# Mutating a minibinder against dihydrofolate reductase

The target was dihydrofolate reductase from the Bacteroidota/Chlorobiota group.

Target sequence: MVKEKLKRIIISAVSANGVIGSNNKIPWHSKEELKHFKNTTFGHPVLMGRKTFQSLDNVLEGRLNIVISARKITDKNVLTFSSVGKAYQYLRKNKYEKVYICGGGRIYRNTVRHAEEMIISWMNFNTQGNIYFPKINKAKWKIINEEQFKDFVVKYYLRI

Starting binder: DALLRELGEIDREFDSLDEYVLQKRQSGQTMTDEEADAADRRYDALEERYDRVEAELRRRAQQ

Co-folded model of the target and the binder:
């Protein structure tokens, strides 16, 4: 039965010129955007690549941390899978309703084709960086809501 | 264009690496820590190459 499907939701903060990172670090700081990220994801699984996880000071509290890595990470608050597909299989089997996909660039590239929603914070500035969010195919995504903040706008995308 | 061809090659290398890792796990054998670390290093190198090529392509599109 497909009534209880896992909703796969990309969440990202992106500069006006499309940058999400520089040398595996977010090249800006916004307390308000970090608060938005936490409020949105809290209580739900978060899925990320190994380099993104390693860039964190600590695991993301209040959330099941799922890391895509060949090397298993030994932490009781972290689950490791070799692919996003295996992570999805685990989440479906354990009846999770949502997963937030939090990057990095390779993870976004691999997941944008099957995610149902995207929540993107578009920062109001350009920045230099070497890691970009995938180009958004406007024929496959529509914006269903926007939320304005001082330094960014959050756009909510639904797959057409 | 040579840069677009390089992205294609990198994607094929990602696919090959994914297949290697998948086959190791499907065989019922657990990857050793050394094998897993080596696979992750190969992923890291491919990601770095991809990022450099994509950044260059985006820079050229602005000219």
């Amino acid at each position: 039965m497909v009534k209880e499907k896992l909703k796969r939701i990309i969440i990202s903060a992106v500069s006006a010129n499309g940058v999400i990172g520089s040398n595996n670090k977010i090249p800006w700081h916004s307390k308000e955007e970090l608060k938005h990220f936490k409020n949105t994801t809290f209580g739900h699984p978060v899925l990320m690549g190994r380099k993104t996880f390693q860039s964190l000071d600590n695991v993301l509290e209040g959330r099941l941390n799922i890391v895509i890595s060949a090397r298993k990470i030994t932490d009781k608050n972290v689950l490791t899978f070799s692919s996003v597909g295996k992570a999805y299989q685990y989440l479906r089997k354990n009846k999770y309703e949502k997963v937030y996909i939090c990057g990095g660039g390779r993870i976004y590239r691999n997941t944008v084709r099957h995610a149902e929603e995207m929540i993107i914070s578009w920062m109001n500035f350009n920045t230099q960086g070497n890691i970009y969010f995938p180009k958004i195919n406007k024929a496959k995504w529509k914006i269903i809501n926007e939320e304005q903040f001082k330094d960014f706008v959050v756009k909510y995308y639904l797959r057409i | 264009d040579a840069l677009l061809r390089e992205l294609g090659e990198i994607d094929r290398e990602f696919d090959s690496l994914d297949e290697y890792v998948l086959q190791k796990r499907q065989s019922g054998q657990t990857m050793t820590d050394e094998e897993a670390d080596a696979a992750d290093r190969r992923y890291d190198a491919l990601e770095e190459r991809y990022d450099r090529v994509e950044a260059e392509l985006r820079r050229r599109a602005q000219q």

Every structure and outcome here came from a computational prediction of the interface, and none was measured in a lab.

## 1. Arg58→Tyr

Mutating the binder's Arg58 to tyrosine made the modelled interaction much weaker. Late in helix 2, the arginine had rested against target Tyr132 and Lys135 and hydrogen-bonded to the backbone of Phe133. The variant could not be placed reliably, perhaps because a rigid ring fitted poorly where a flexible chain had lain. The starting design remained the template.

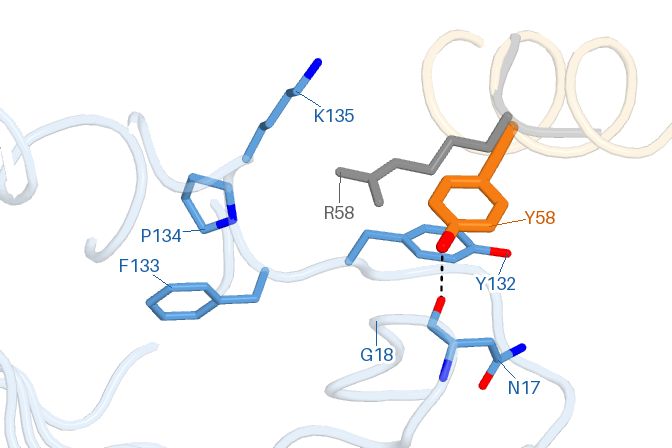
Arg58→Tyr near target Tyr132, Phe133 and Lys135, with the old side chain gray, the new one orange and target residues blue. Each close-up shows one of several predicted models, with close polar atoms joined by dashes; the description keeps to bonds found in a majority of the models.

## 2. Tyr50→Trp and Asp51→Asn

With Tyr50→Trp and Asp51→Asn in helix 2, the modelled interface improved, and this variant became the template. Tryptophan lay against target Arg109 as tyrosine had, possibly giving the cation a broader aromatic face. Asn51 still grazed target Asn130 and Ile131 but no longer Arg109, and binder Glu47 lost its salt bridge to target Lys51. Either mutation could have supplied the gain.

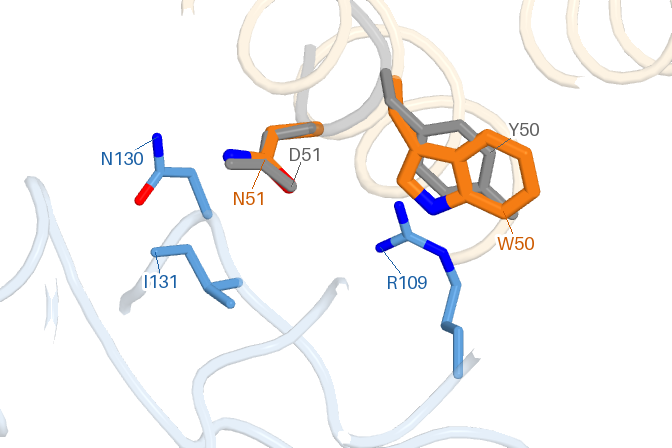
Tyr50→Trp and Asp51→Asn beside target Arg109, Asn130 and Ile131.

## 3. Arg25→Gly

The predicted effect of Arg25→Gly in helix 1 was positive, and the mutation was kept. Arginine had hydrogen-bonded to the backbone of target Ala70, whereas glycine made no lasting contact, so the contacts did not explain the gain. Removing a positive charge near a basic surface may have helped.

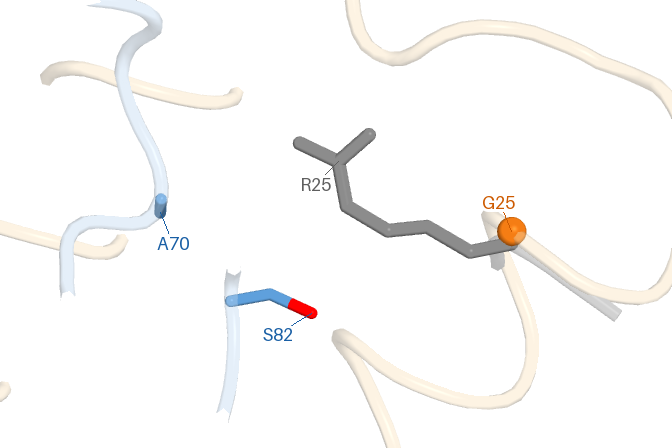
Arg25→Gly near target Ala70 and Ser82.

## 4. Ala36→Tyr and Arg58→Val

Combining Ala36→Tyr with Arg58→Val made the modelled interface deteriorate sharply, and both were discarded. Binder Ala36 had nestled against target Ala70 and Arg71, where tyrosine may have been too bulky, while valine at 58 may have fallen short of target Tyr132. No dependable complex emerged to distinguish these explanations.

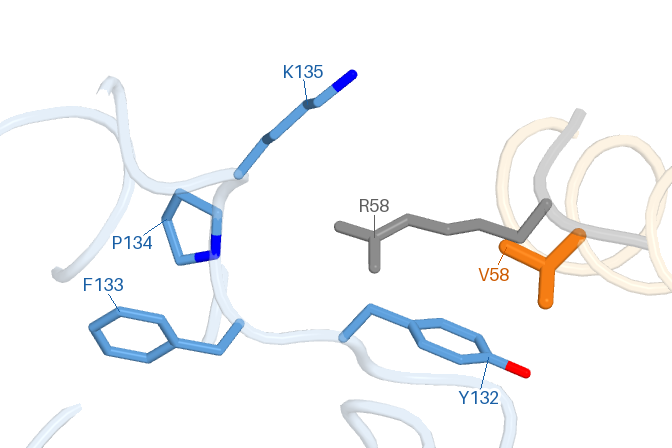
Arg58→Val beside target Tyr132, Phe133, Pro134 and Lys135.

## 5. Val21→Leu and Arg58→Met

Val21→Leu with Arg58→Met left the modelled interaction essentially unchanged, so the template stayed. Leu21 in helix 1 brushed target Ala70 as well as Ser82. Met58 kept the packing against target Tyr132 without the hydrogen bond to Phe133, suggesting that a long, flexible chain mattered more here than that bond.

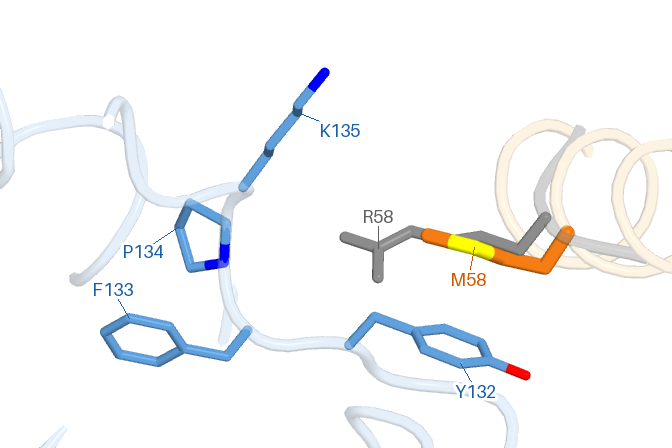
Arg58→Met next to target Tyr132 and Phe133.

## 6. Phe14→Tyr, Leu22→Ile, Asp40→Phe and Arg58→His

Together, Phe14→Tyr, Leu22→Ile, Asp40→Phe and Arg58→His had a strongly negative predicted effect and were dropped. The binder's placement became uncertain, and losing Asp40 was a plausible cause. That helix 2 carboxylate had paired with target Arg50 and hydrogen-bonded to Ser69 and the backbones of Ala70 and Arg71, which a phenyl ring cannot do. However, the other mutations also altered residues touching target Arg106, Lys86 and Tyr132.

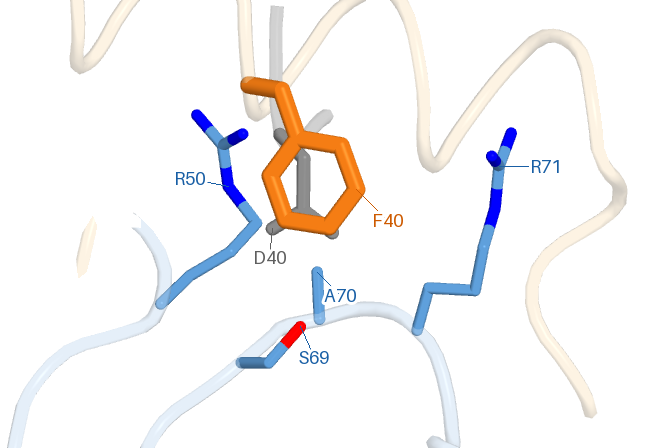
Asp40→Phe among target Arg50, Ser69, Ala70 and Arg71.

## 7. Phe14→Glu and Asp18→Leu

Phe14→Glu and Asp18→Leu, both in helix 1, made the modelled interaction stronger and entered the template. Position 14 exchanged packing against target Arg106 for a salt bridge to Arg109, while position 18 gave up its bridge to Arg106 for light contact with Ser82 and Ser83. Elsewhere, binder Asp11 paired with target Arg109 and binder Leu22 settled against target Lys86, although the backbone of binder Asp40 lost a hydrogen bond to target Arg50. Moving the acid by one helical turn may have matched the surface better.

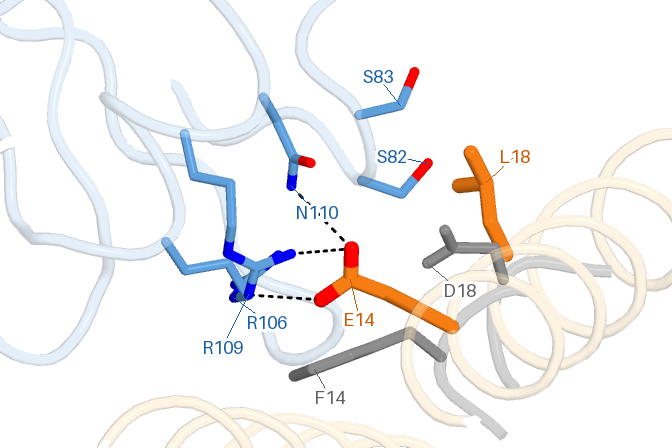
Phe14→Glu and Asp18→Leu with target Ser82, Ser83, Arg106 and Arg109.

## 8. Gln62→Ala

The predicted effect of Gln62→Ala was neutral, and it was not retained. At the binder's C-terminal end, neither side chain engaged the target consistently.

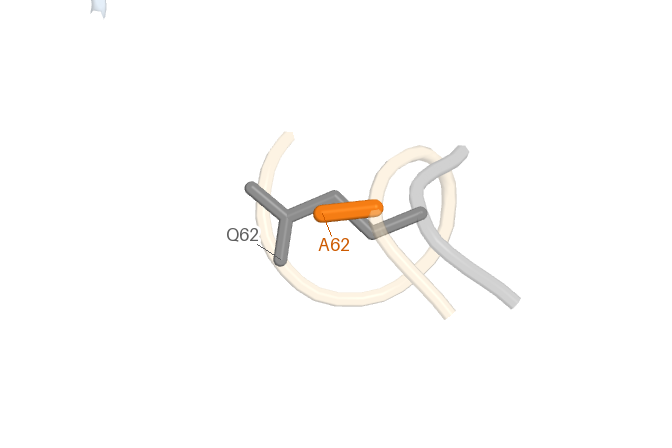
Gln62→Ala, with no target residue near enough to draw.

## 9. Asp33→Glu, Tyr43→Gly, Glu47→Asp and Arg58→Leu

After Asp33→Glu, Tyr43→Gly, Glu47→Asp and Arg58→Leu, the modelled interaction got far weaker, leaving the template unchanged. Along helix 2, Asp33 had paired with target Arg71, positions 43 and 47 had leaned on target Arg106, and Arg58 had reached target Tyr132. The variant found no convincing orientation. Glycine could have cost both packing and helix stability, but its share was not isolated.

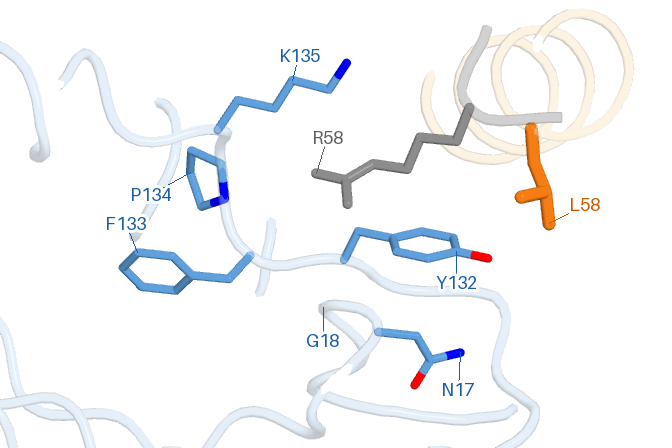
Arg58→Leu near target Tyr132, Phe133 and Lys135, with the variant overlaid on the template's pose.

## 10. Asp40→Ala and Asp44→Ser

Asp40→Ala plus Asp44→Ser caused the modelled interface to deteriorate severely, and neither was kept. Both helix 2 aspartates had formed salt bridges with target Arg50. Asp40 had also hydrogen-bonded to the target's Ser69–Arg71 stretch, and Asp44 had lain against target Lys51. Without them the binder had no reliable placement, suggesting that the pair served as an anchor.

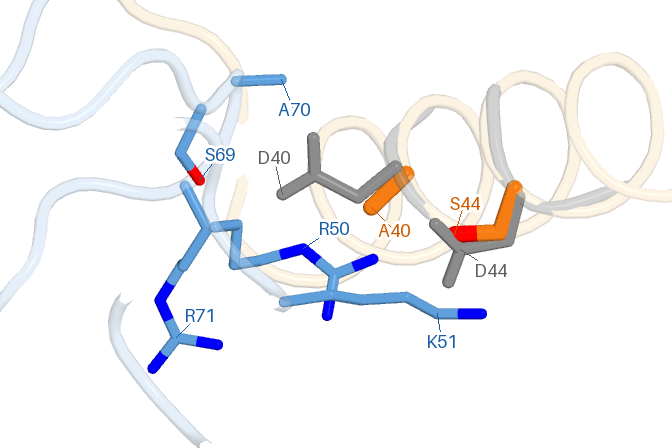
Asp40→Ala and Asp44→Ser, superimposed on the template's pose, near target Arg50, Lys51 and Ser69.

## 11. Asp11→Tyr, Ala36→Ile, Glu47→Ile and Trp50→Leu

For Asp11→Tyr, Ala36→Ile, Glu47→Ile and Trp50→Leu, the predicted effect was heavily negative, so the template stood. Binder Asp11 and Trp50 had engaged target Arg109, and binder Glu47 had hydrogen-bonded to the backbone of target Arg106. Losing two acids and an aromatic ring may have hurt, as may crowding target Ala70 and Arg71 with isoleucine at 36. The complex was too uncertain to tell.

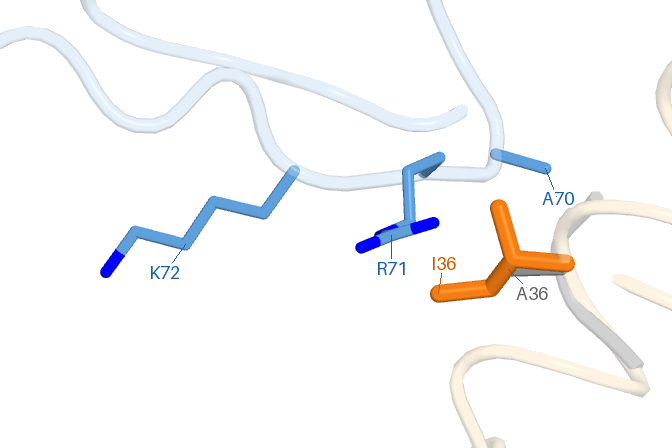
Ala36→Ile by target Ala70, Arg71 and Lys72, with the variant placed in the template's pose.

## 12. Ala39→Asp and Asn51→Leu

Ala39→Asp and Asn51→Leu made the modelled interaction much weaker and were set aside. In helix 2, Ala39 had only skimmed target Ala70, and Asn51 had grazed target Asn130 and Ile131. Such faint contacts did not explain why the binder lost its defined placement.

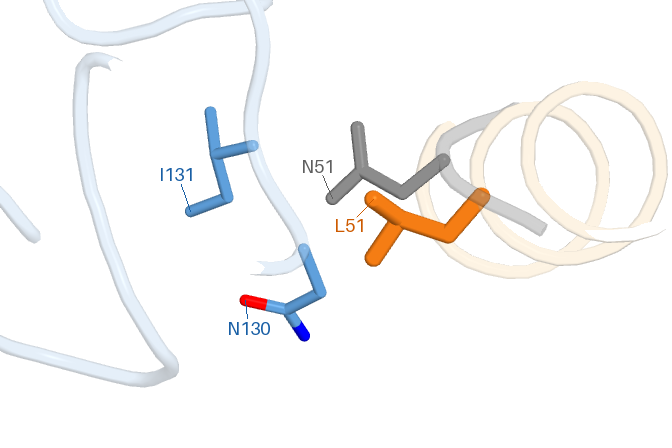
Asn51→Leu beside target Asn130 and Ile131.

## 13. Gly25→Glu, Glu47→Asp, Glu48→Asp and Glu54→Asp

With Gly25→Glu, Glu47→Asp, Glu48→Asp and Glu54→Asp, the modelled interface improved, giving a new template. Two previously idle positions found partners: Glu25 hydrogen-bonded to target Ser82, and Asp48 formed a salt bridge with target Lys51. Asp47 stayed against target Arg106 but traded the bond to its backbone for a bridge to Arg109, while Asp54 largely withdrew from target Tyr132.

Binder Glu14 also switched its bridge from target Arg109 to Arg106, and binder Asp11 lost its own. The benefit may have come from this overall rearrangement of charge pairs.

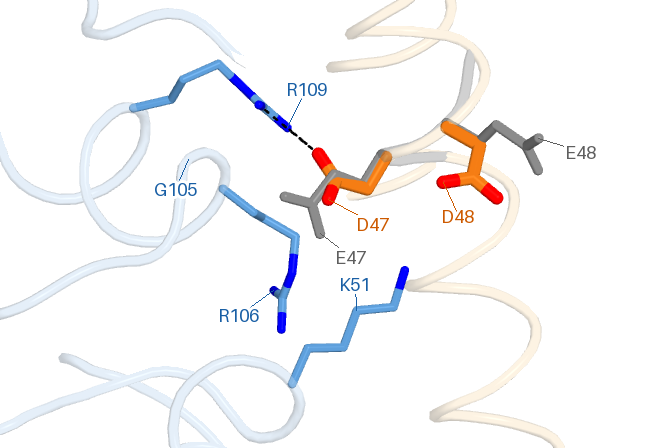
Glu47→Asp and Glu48→Asp with target Lys51, Arg106 and Arg109.

## 14. Glu14→Lys, Glu25→Arg, Ala36→Lys and Asn51→Glu

Introducing Glu14→Lys, Glu25→Arg, Ala36→Lys and Asn51→Glu had a large negative predicted effect, and none was carried forward. Binder Glu14 had engaged target Arg106 and Asn110, Glu25 had bonded to target Ser82, and Ala36 had touched target Arg71. No credible complex remained, plausibly because three new positive charges faced a basic surface, though the change at 51 could also have contributed.

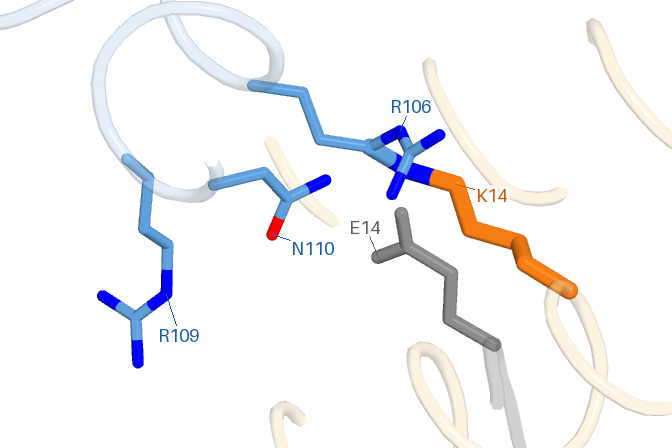
Glu14→Lys near target Arg106, Arg109 and Asn110.

## 15. Glu14→Asp and Leu18→Ala

Shortening two side chains through Glu14→Asp and Leu18→Ala made the modelled interaction weaker, so the template was retained. Asp14 kept the salt bridge to target Arg106 but lost the packing against it and the hydrogen bond to Asn110. Ala18 no longer reached target Ser83, and binder Leu22 lost its packing against target Lys86. Reach apparently mattered alongside charge.

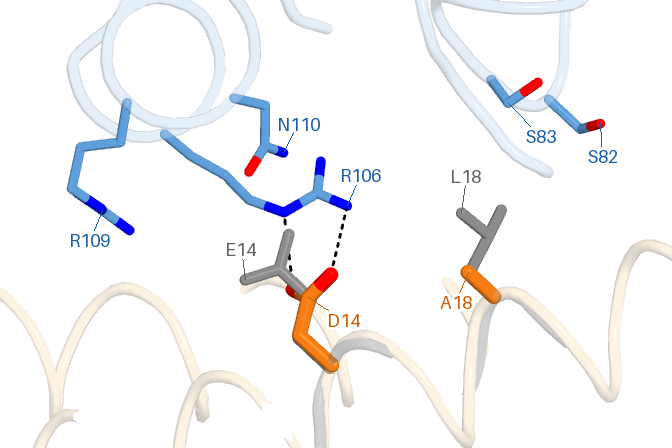
Glu14→Asp and Leu18→Ala beside target Ser83, Arg106 and Asn110.

## 16. Glu14→Leu, Leu18→Asp, Tyr43→Gln and Leu57→Ala

Under Glu14→Leu, Leu18→Asp, Tyr43→Gln and Leu57→Ala, the modelled interface deteriorated, and the variant was dropped. Leu14 touched target Arg106 without glutamate's polar bonds, while Asp18 left target Ser83 to pair with Arg106. Gln43 still lay against that arginine, and position 57 stayed out of contact. Positions 14 and 18 had returned to their original hydrophobic and acidic pattern, which again appeared less suitable, though other mutations accompanied it.

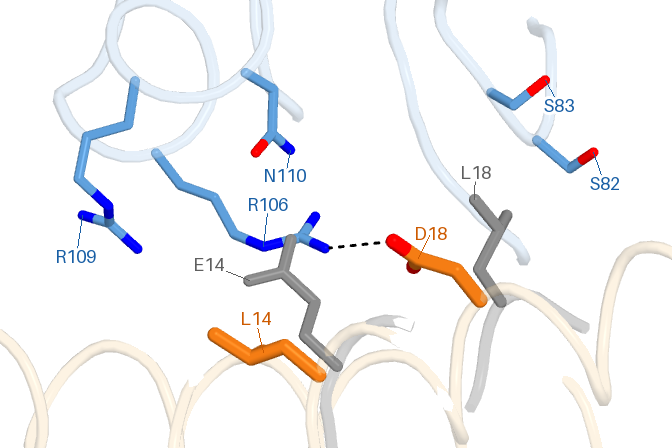
Glu14→Leu and Leu18→Asp near target Ser83, Arg106 and Asn110.

## 17. Leu22→Asn and Glu25→Tyr

The predicted effect of Leu22→Asn with Glu25→Tyr was negative, and the template stayed. Asn22 remained against target Lys86 and gained a hydrogen bond to Ser82. Tyr25 replaced glutamate's bond to target Ser82 with packing, and bonded to the backbone of Ala70. These contacts offered no clear explanation, though losing a negative charge may have counted.

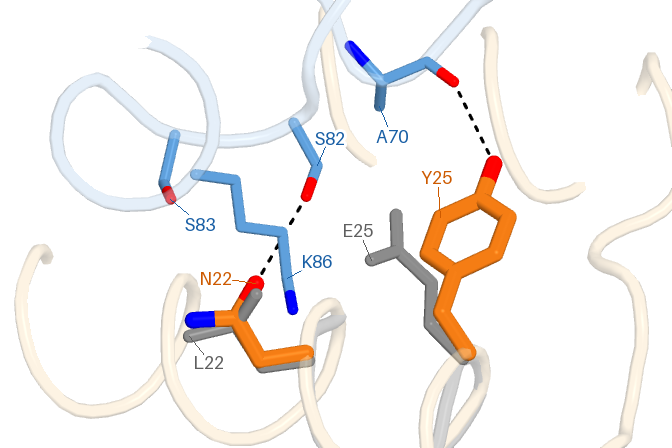
Leu22→Asn and Glu25→Tyr with target Ala70, Ser82 and Lys86.

## What the predictions favored

The best design was variant 13, whose modelled interaction was much stronger than the starting binder's and whose interface was predicted with confidence. It carried Phe14→Glu, Asp18→Leu, Arg25→Glu (by way of glycine), Glu47→Asp, Glu48→Asp, Tyr50→Trp, Asp51→Asn and Glu54→Asp.

Final binder: DALLRELGEIDREEDSLLEYVLQKEQSGQTMTDEEADAADRRYDALDDRWNRVDAELRRRAQQ

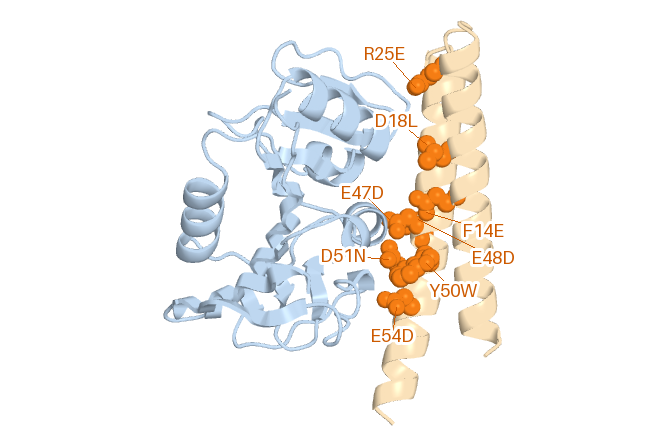
The whole final complex, with the target pale blue, the binder pale orange and side chains differing from the start shown as orange spheres.

The predictions favored well-placed acids facing a basic target surface. On helix 2, Asp40 and Asp44 held target Arg50, Asp33 and Asp37 paired with target Arg71, Asp47 with target Arg109, and Asp48 with target Lys51. Packing came from a small Ala36, aromatic Tyr43 and Trp50 against target Arg106 and Arg109, and a long, flexible residue at 58, where methionine appeared tolerated. On helix 1, the preferred pattern was glutamate at 14 and 25 with leucine at 18 and 22.

The predictions argued most directly against tyrosine at 58, arginine at 25 and removing the Asp40/Asp44 pair. Bulk at 36, added positive charges and shorter side chains at 14 and 18 also looked best avoided, although each was seen only in combination.